Client: How does a small binder grip a surface where greasy side chains lie among arginines and aspartates? My target is a helix-turn-helix transcriptional regulator.

Its sequence is: MADEINEIGDRLRWIREARQMNQATFCRLVKIEQQAWNNYERGTRRISLDQALKVCAKTGASLDFIYRGISSALPHDLAMAIEEQQRKGARRR

My starting minibinder is: SNDPNKPLIDPAGEPLSAASLQFHIDIVKFDIKLYTEQIKNSKSEKDRKRLERWLAESIAELERSQVQLPKAIERDAQQ

The two are predicted to dock like this:
Amino acid sequence: MADEINEIGDRLRWIREARQMNQATFCRLVKIEQQAWNNYERGTRRISLDQALKVCAKTGASLDFIYRGISSALPHDLAMAIEEQQRKGARRR
Amino acid sequence: SNDPNKPLIDPAGEPLSAASLQFHIDIVKFDIKLYTEQIKNSKSEKDRKRLERWLAESIAELERSQVQLPKAIERDAQQ
């Protein structure tokens, strides 16, 4: 259960990092309050559906990717950029 | 937005399917239960007020999704 929320948070962070944006800039793009976004990325709160749709609308991400980790419907360029961020995060760990 | 009559729109510009809405209804119901328990166990007024806000937001999302679910079932049946 807690691991699922952390995995969602990681995927949100990867979406933001794929756009090479800090949290403040990304939150202005997707119109999400920055403290709420920080909670989503850190896994202290599961992103709500309404907020996740704001991310999808601006980034091309899918709900299936955010909530389930399913990448098959992602636009190709986004999928590649996210995969690069996953590799960077894995090396740092 | 919190307008329960406005459909939730996926990235392709289509209203969410009934299956997708049901999946998210189940998630938000779990979160409502979780926040309710965390409020009972909260150790500070600051934490309790934050959790109460999150709970209220989750309840509003559930209500919106529940209003949209029968509409999505109708749309899915017409395909």

Consultant: It has to cover the nonpolar patches while leaving charges paired or exposed to water. The binder's loop meets target L49, L53, C56 and L63. Its first helix faces target R46, Y67 and R68, and its second forms salt bridges with target R45 and D50. All structures and binding effects here are computed, not measured. Each mutant is compared with the parent sequence, meaning the best design so far.

Client: Does the binder mutant L8Y/L16T/E57L/R64A represent an improvement?

Consultant: No, a large predicted regression. The edits replace two leucines that cover target L49, L53 and L63, and remove the salt bridges to target R45 and D50. No reliable bound arrangement emerges, and the blame cannot be divided.

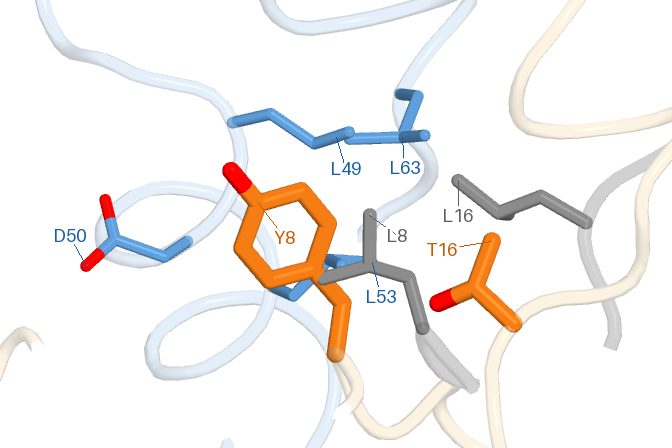
L8Y and L16T, with old side chains in gray, new ones in orange, and target L49, D50, L53 and L63 in blue. The close-ups each come from a single predicted structure, whose polar contacts are dashed; the discussion ignores those that don't recur across predictions.

Client: Does E57I favour binding or disfavour it?

Consultant: It strongly disfavours it in the prediction. Glutamate pairs with target R45, whereas isoleucine only grazes R45 and S48. The lost charge pair probably matters, and new polar contacts elsewhere do not compensate.

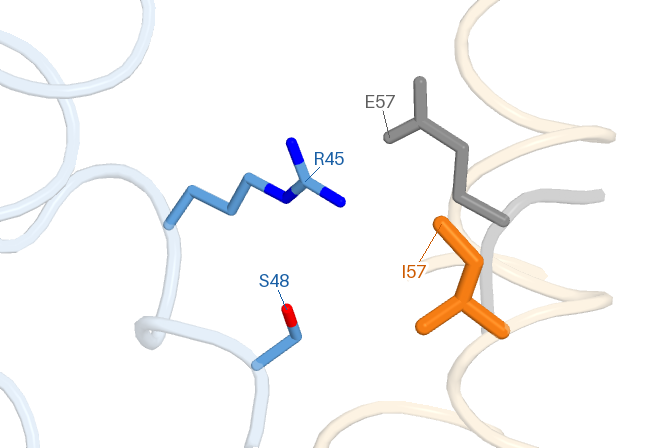
E57I beside target R45 and S48.

Client: Does L16A disrupt association with the target?

Consultant: Yes, predicted association is severely disrupted. This loop leucine rests against target L49 and L63, and with alanine the binder cannot be placed with confidence. A methyl group is presumably too short to cover that patch.

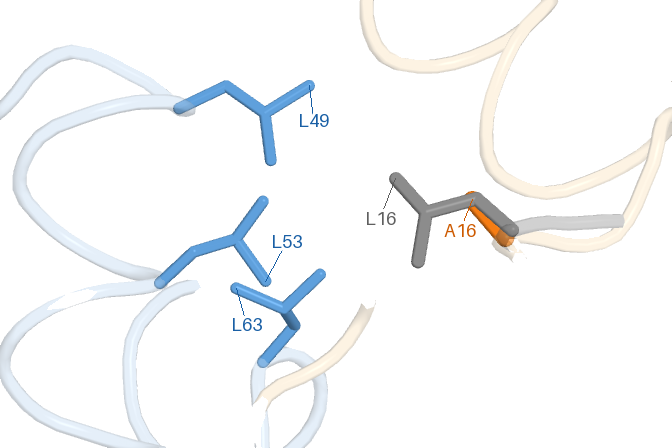
L16A laid onto the earlier design's pose, with target L49, L53 and L63.

Client: What is your best estimate: does F23R strengthen, weaken or preserve binding?

Consultant: It weakens it greatly, by this estimate. On the first helix, phenylalanine lies against target Y67 and R68. Arginine instead brings a positive charge close to R68, which likely repels it.

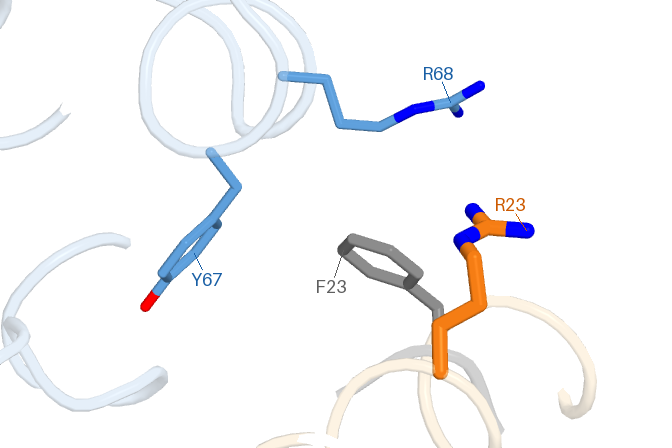
F23R beside target Y67 and R68.

Client: Would W54D bind more weakly than the parent sequence, or more strongly?

Consultant: Much more weakly, the prediction says. This second-helix tryptophan leans on target N39 and R45, and the mutant has no dependable placement. Aspartate could in principle pair with arginine, but charge seems no substitute for the broad ring.

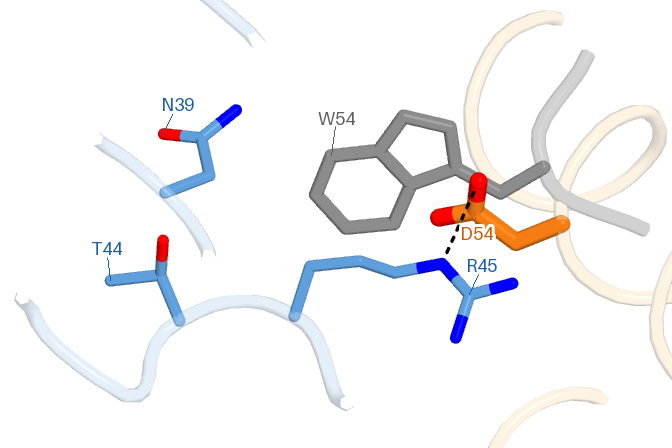
W54D with target N39, T44 and R45.

Client: Suppose L16M is introduced. What happens to binding?

Consultant: Little change is expected, so the parent sequence stays. Methionine keeps the contact with target L49, while binder P11 picks up target L53 and L63. Set beside the alanine result, this suggests the position needs nonpolar bulk.

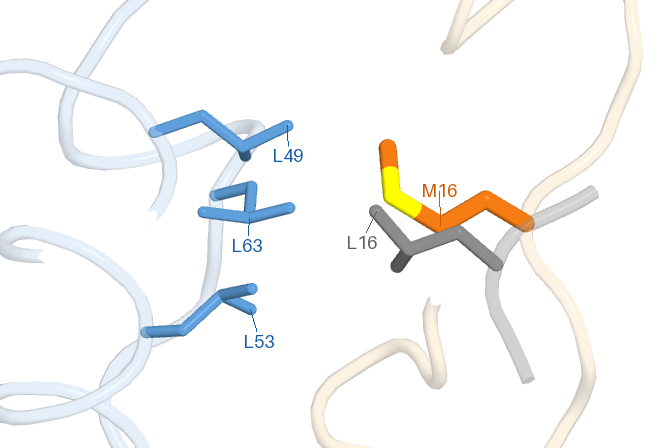
L16M with target L49, L53 and L63.

Client: Is F23M an improvement?

Consultant: No, a large computed regression. Methionine still touches target R68 but loses Y67. Being hydrophobic is apparently not enough here.

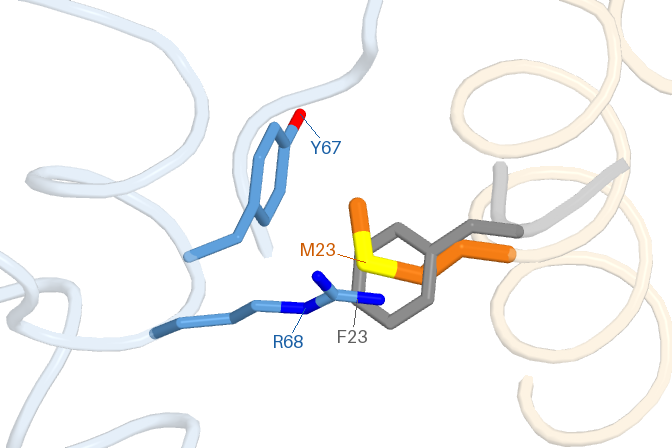
F23M beside target Y67 and R68.

Client: Does F23S favour binding or disfavour it?

Consultant: It disfavours it heavily, as modelled. Serine makes no lasting contact with the target, probably because it is too small to reach the Y67 and R68 surface that phenylalanine covers.

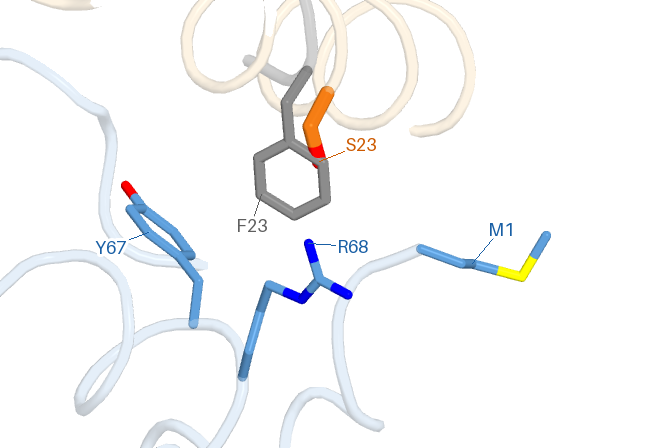
F23S with target M1, Y67 and R68.

Client: Does W54N disrupt association?

Consultant: Yes, predicted association is weakened. Asparagine touches target R45 and hydrogen-bonds to it, but gives up tryptophan's contact with target N39. Holding on to R45 may explain why it fares less badly than aspartate.

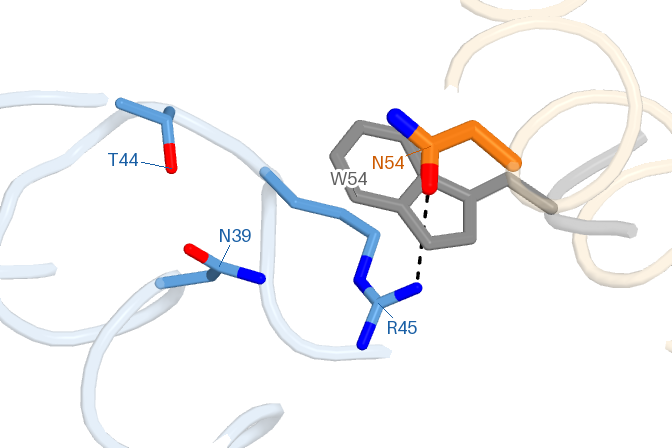
W54N with target N39, T44 and R45.

Client: Could you estimate whether D31S strengthens, weakens or preserves binding?

Consultant: It strengthens it, by this computed estimate, and joins the parent sequence. On the first helix, a salt bridge to target R46 becomes a hydrogen bond. The binder also shifts: its S20 gains hydrogen bonds to target D64 and R68, and its I27 reaches target I5, although some loop contacts go. The smaller, neutral residue may allow a better overall fit.

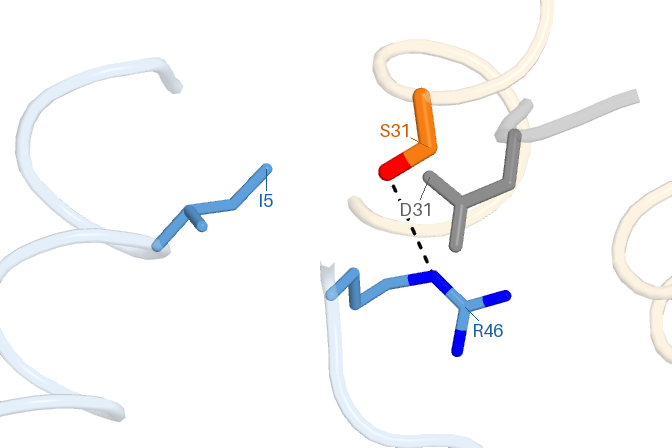
D31S with target I5 and R46.

Client: Would L8Y/D26E/I27M/E61A bind more weakly or more strongly?

Consultant: More weakly, by prediction. Tyrosine spreads from target L49 onto D50 and L53, but binder E26 finds no steady partner and methionine loosens isoleucine's hold on target I5 and R46. Alanine removes glutamate's salt bridge to target R46 and its hydrogen bond to the target L49 backbone. That loss is a plausible cause, though it is not isolated.

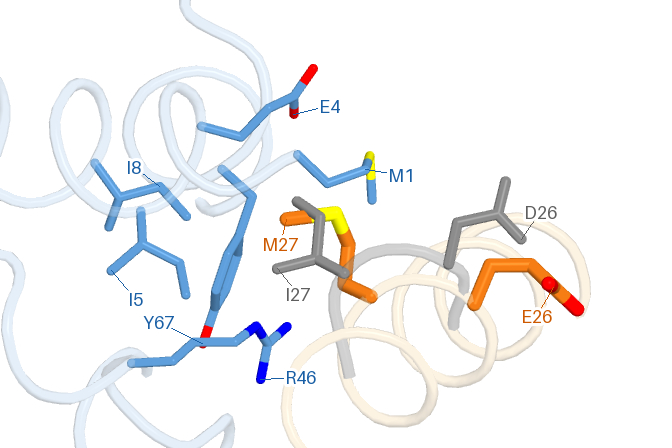
I27M and D26E with target M1, E4, I5, I8, R46 and Y67.

Client: Suppose H24I is introduced. What happens?

Consultant: Binding is expected to improve, and the edit is carried forward. Both side chains sit against target L49 and Y67, but isoleucine probably suits those largely nonpolar neighbours better than polar histidine does. Binder I27 also gains a contact with target E4.

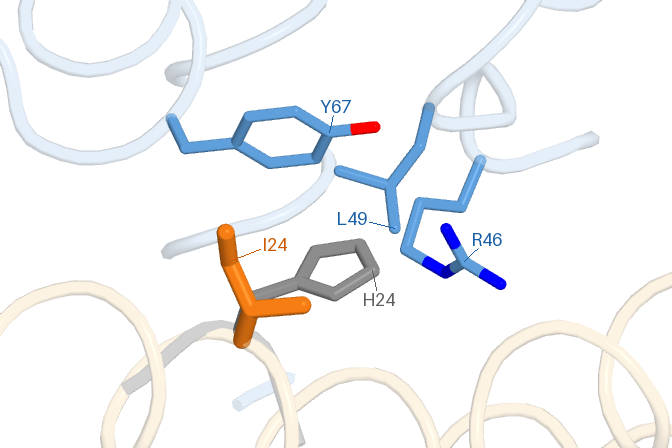
H24I with target R46, L49 and Y67.

Client: Does W54F/E57R/S58G/E61Q improve binding?

Consultant: No, it is a large predicted regression, with no trustworthy bound structure. In the parent sequence, these second-helix residues supply salt bridges to target R45 and R46, another hydrogen bond to R46, and the tryptophan contact. Removing both acids and adding arginine likely suits that positive patch poorly, and glycine may loosen the helix.

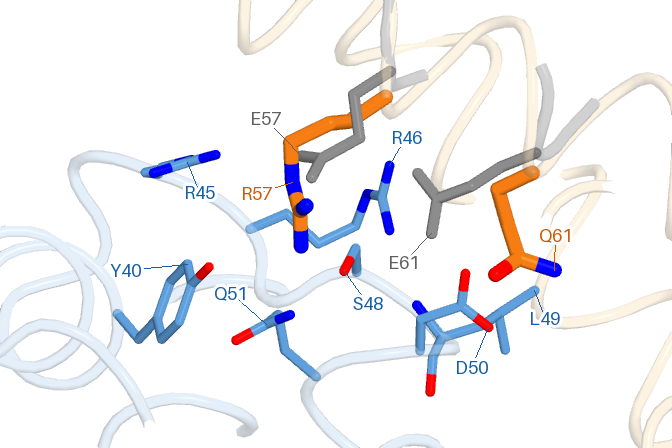
E61Q and E57R laid onto the earlier design's pose, with target residues including R45, R46, S48 and L49.

Client: Does S20Q/F23L/I24F/W54L favour binding or disfavour it?

Consultant: It disfavours it, as computed. The binder shifts, with its L23 and F24 both still against target Y67. Glutamine trades serine's hydrogen bonds to target D64 and R68 for contact with L63. Binder L54 keeps target R45 but misses N39, and binder D10 lets go of target S62 and L63. Any of these changes could contribute.

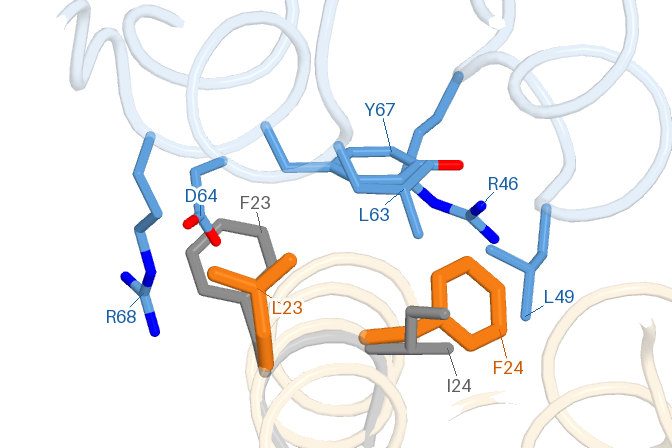
F23L and I24F, the old binder laid onto the new pose, with target R46, L49, L63, D64, Y67 and R68.

Client: Does D26F disrupt association?

Consultant: No, predicted association is essentially unaffected, and the edit is not kept. Phenylalanine settles against target M1, which aspartate only brushes. Covering that chain end seems to earn little.

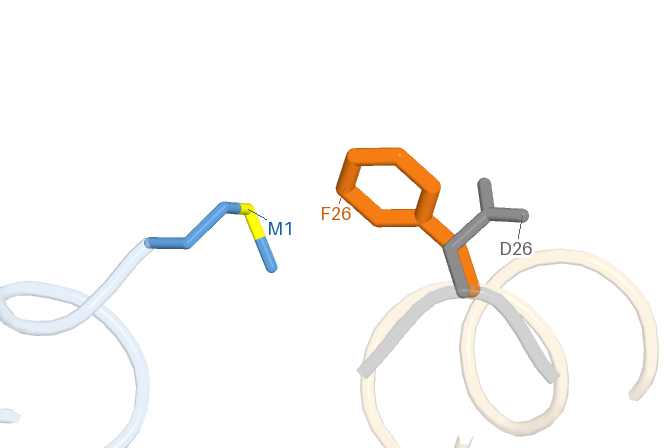
D26F beside target M1.

Client: What is your estimate for S20Q/F23L/I24Y/V28A?

Consultant: It weakens predicted binding greatly. Tyrosine adds contact with target L63, but leucine touches only target R68, and glutamine again forfeits serine's hydrogen bonds. Alanine, like valine, merely skims target R46. Binder D10 loses its contacts too, and no single edit can be blamed.

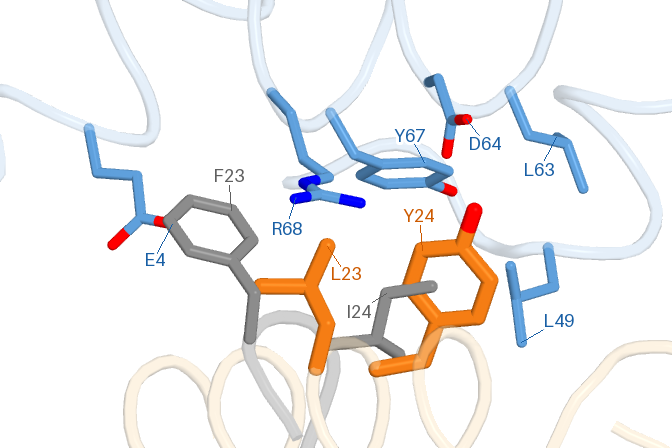
I24Y and F23L with target E4, L49, L63, D64, Y67 and R68.

Client: Would L8Y/F23L/I24F/L34Y bind more weakly than the parent sequence, or more strongly?

Consultant: More strongly, in the prediction, and all four edits are kept. Binder Y34 reaches target A2 and I5, where leucine has no stable contact, and binder Y8 extends from target L49 to D50 and L53. Binder L23 adds target D64 to Y67 and R68, while binder F24 adds target R46 to L49 and Y67.

The wider coverage may outweigh the loss, once again, of binder D10's contacts. L34Y is the only edit absent from the weaker mutants, but those carry other changes, so it cannot take sole credit.

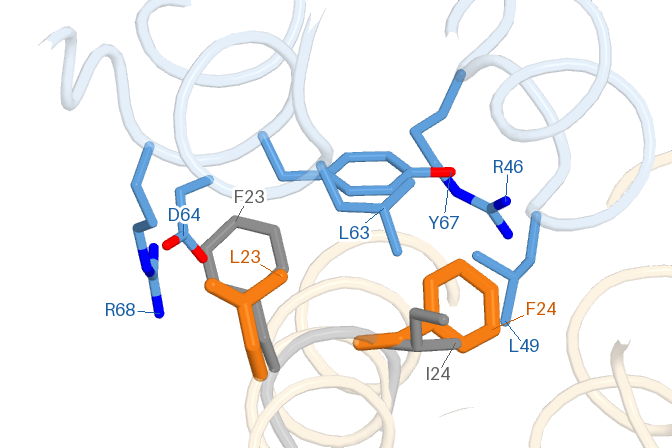
F23L and I24F, the old binder laid onto the new pose, among target R46, L49, L63, D64, Y67 and R68.

Client: Which design comes out best overall?

Consultant: That one, which is L8Y/F23L/H24F/D31S/L34Y relative to the start. Its predicted binding is far better than the starting design's, and its interface is confidently modelled.

Its sequence is: SNDPNKPYIDPAGEPLSAASLQLFIDIVKFSIKYYTEQIKNSKSEKDRKRLERWLAESIAELERSQVQLPKAIERDAQQ

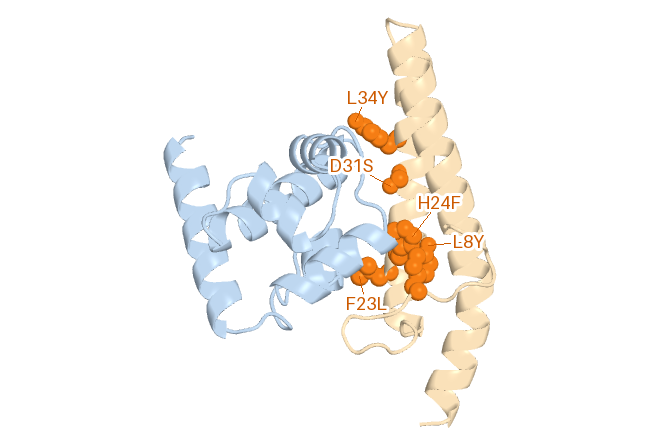
The final complex, with the target pale blue, the binder pale orange and side chains that differ from the start as orange spheres.

Client: So what does this target want from a binder?

Consultant: The predictions favour broad nonpolar coverage alongside well-placed charges. In the binder's loop, position 16 wants leucine or methionine against target L49. On the first helix, position 24 suits isoleucine or, in the final combination, phenylalanine against target L49 and Y67. Position 23 is choosier: phenylalanine serves against target Y67 and R68, and leucine appears in both weaker mutants and the best design. Serine is preferred to aspartate at 31, and tyrosines at 8 and 34 widen the interface, though their separate worth is unknown.

On the second helix, the predictions favour keeping binder W54 against target N39 and R45, and binder E57 paired with R45. The best design also retains binder S58 and E61 at target R46, and binder R64 at target D50, although none is tested alone. Avoid trimming binder positions 16, 23 or 54 to small residues, placing a positive charge beside target R68, or stripping the second helix of the acids that face the target's arginines.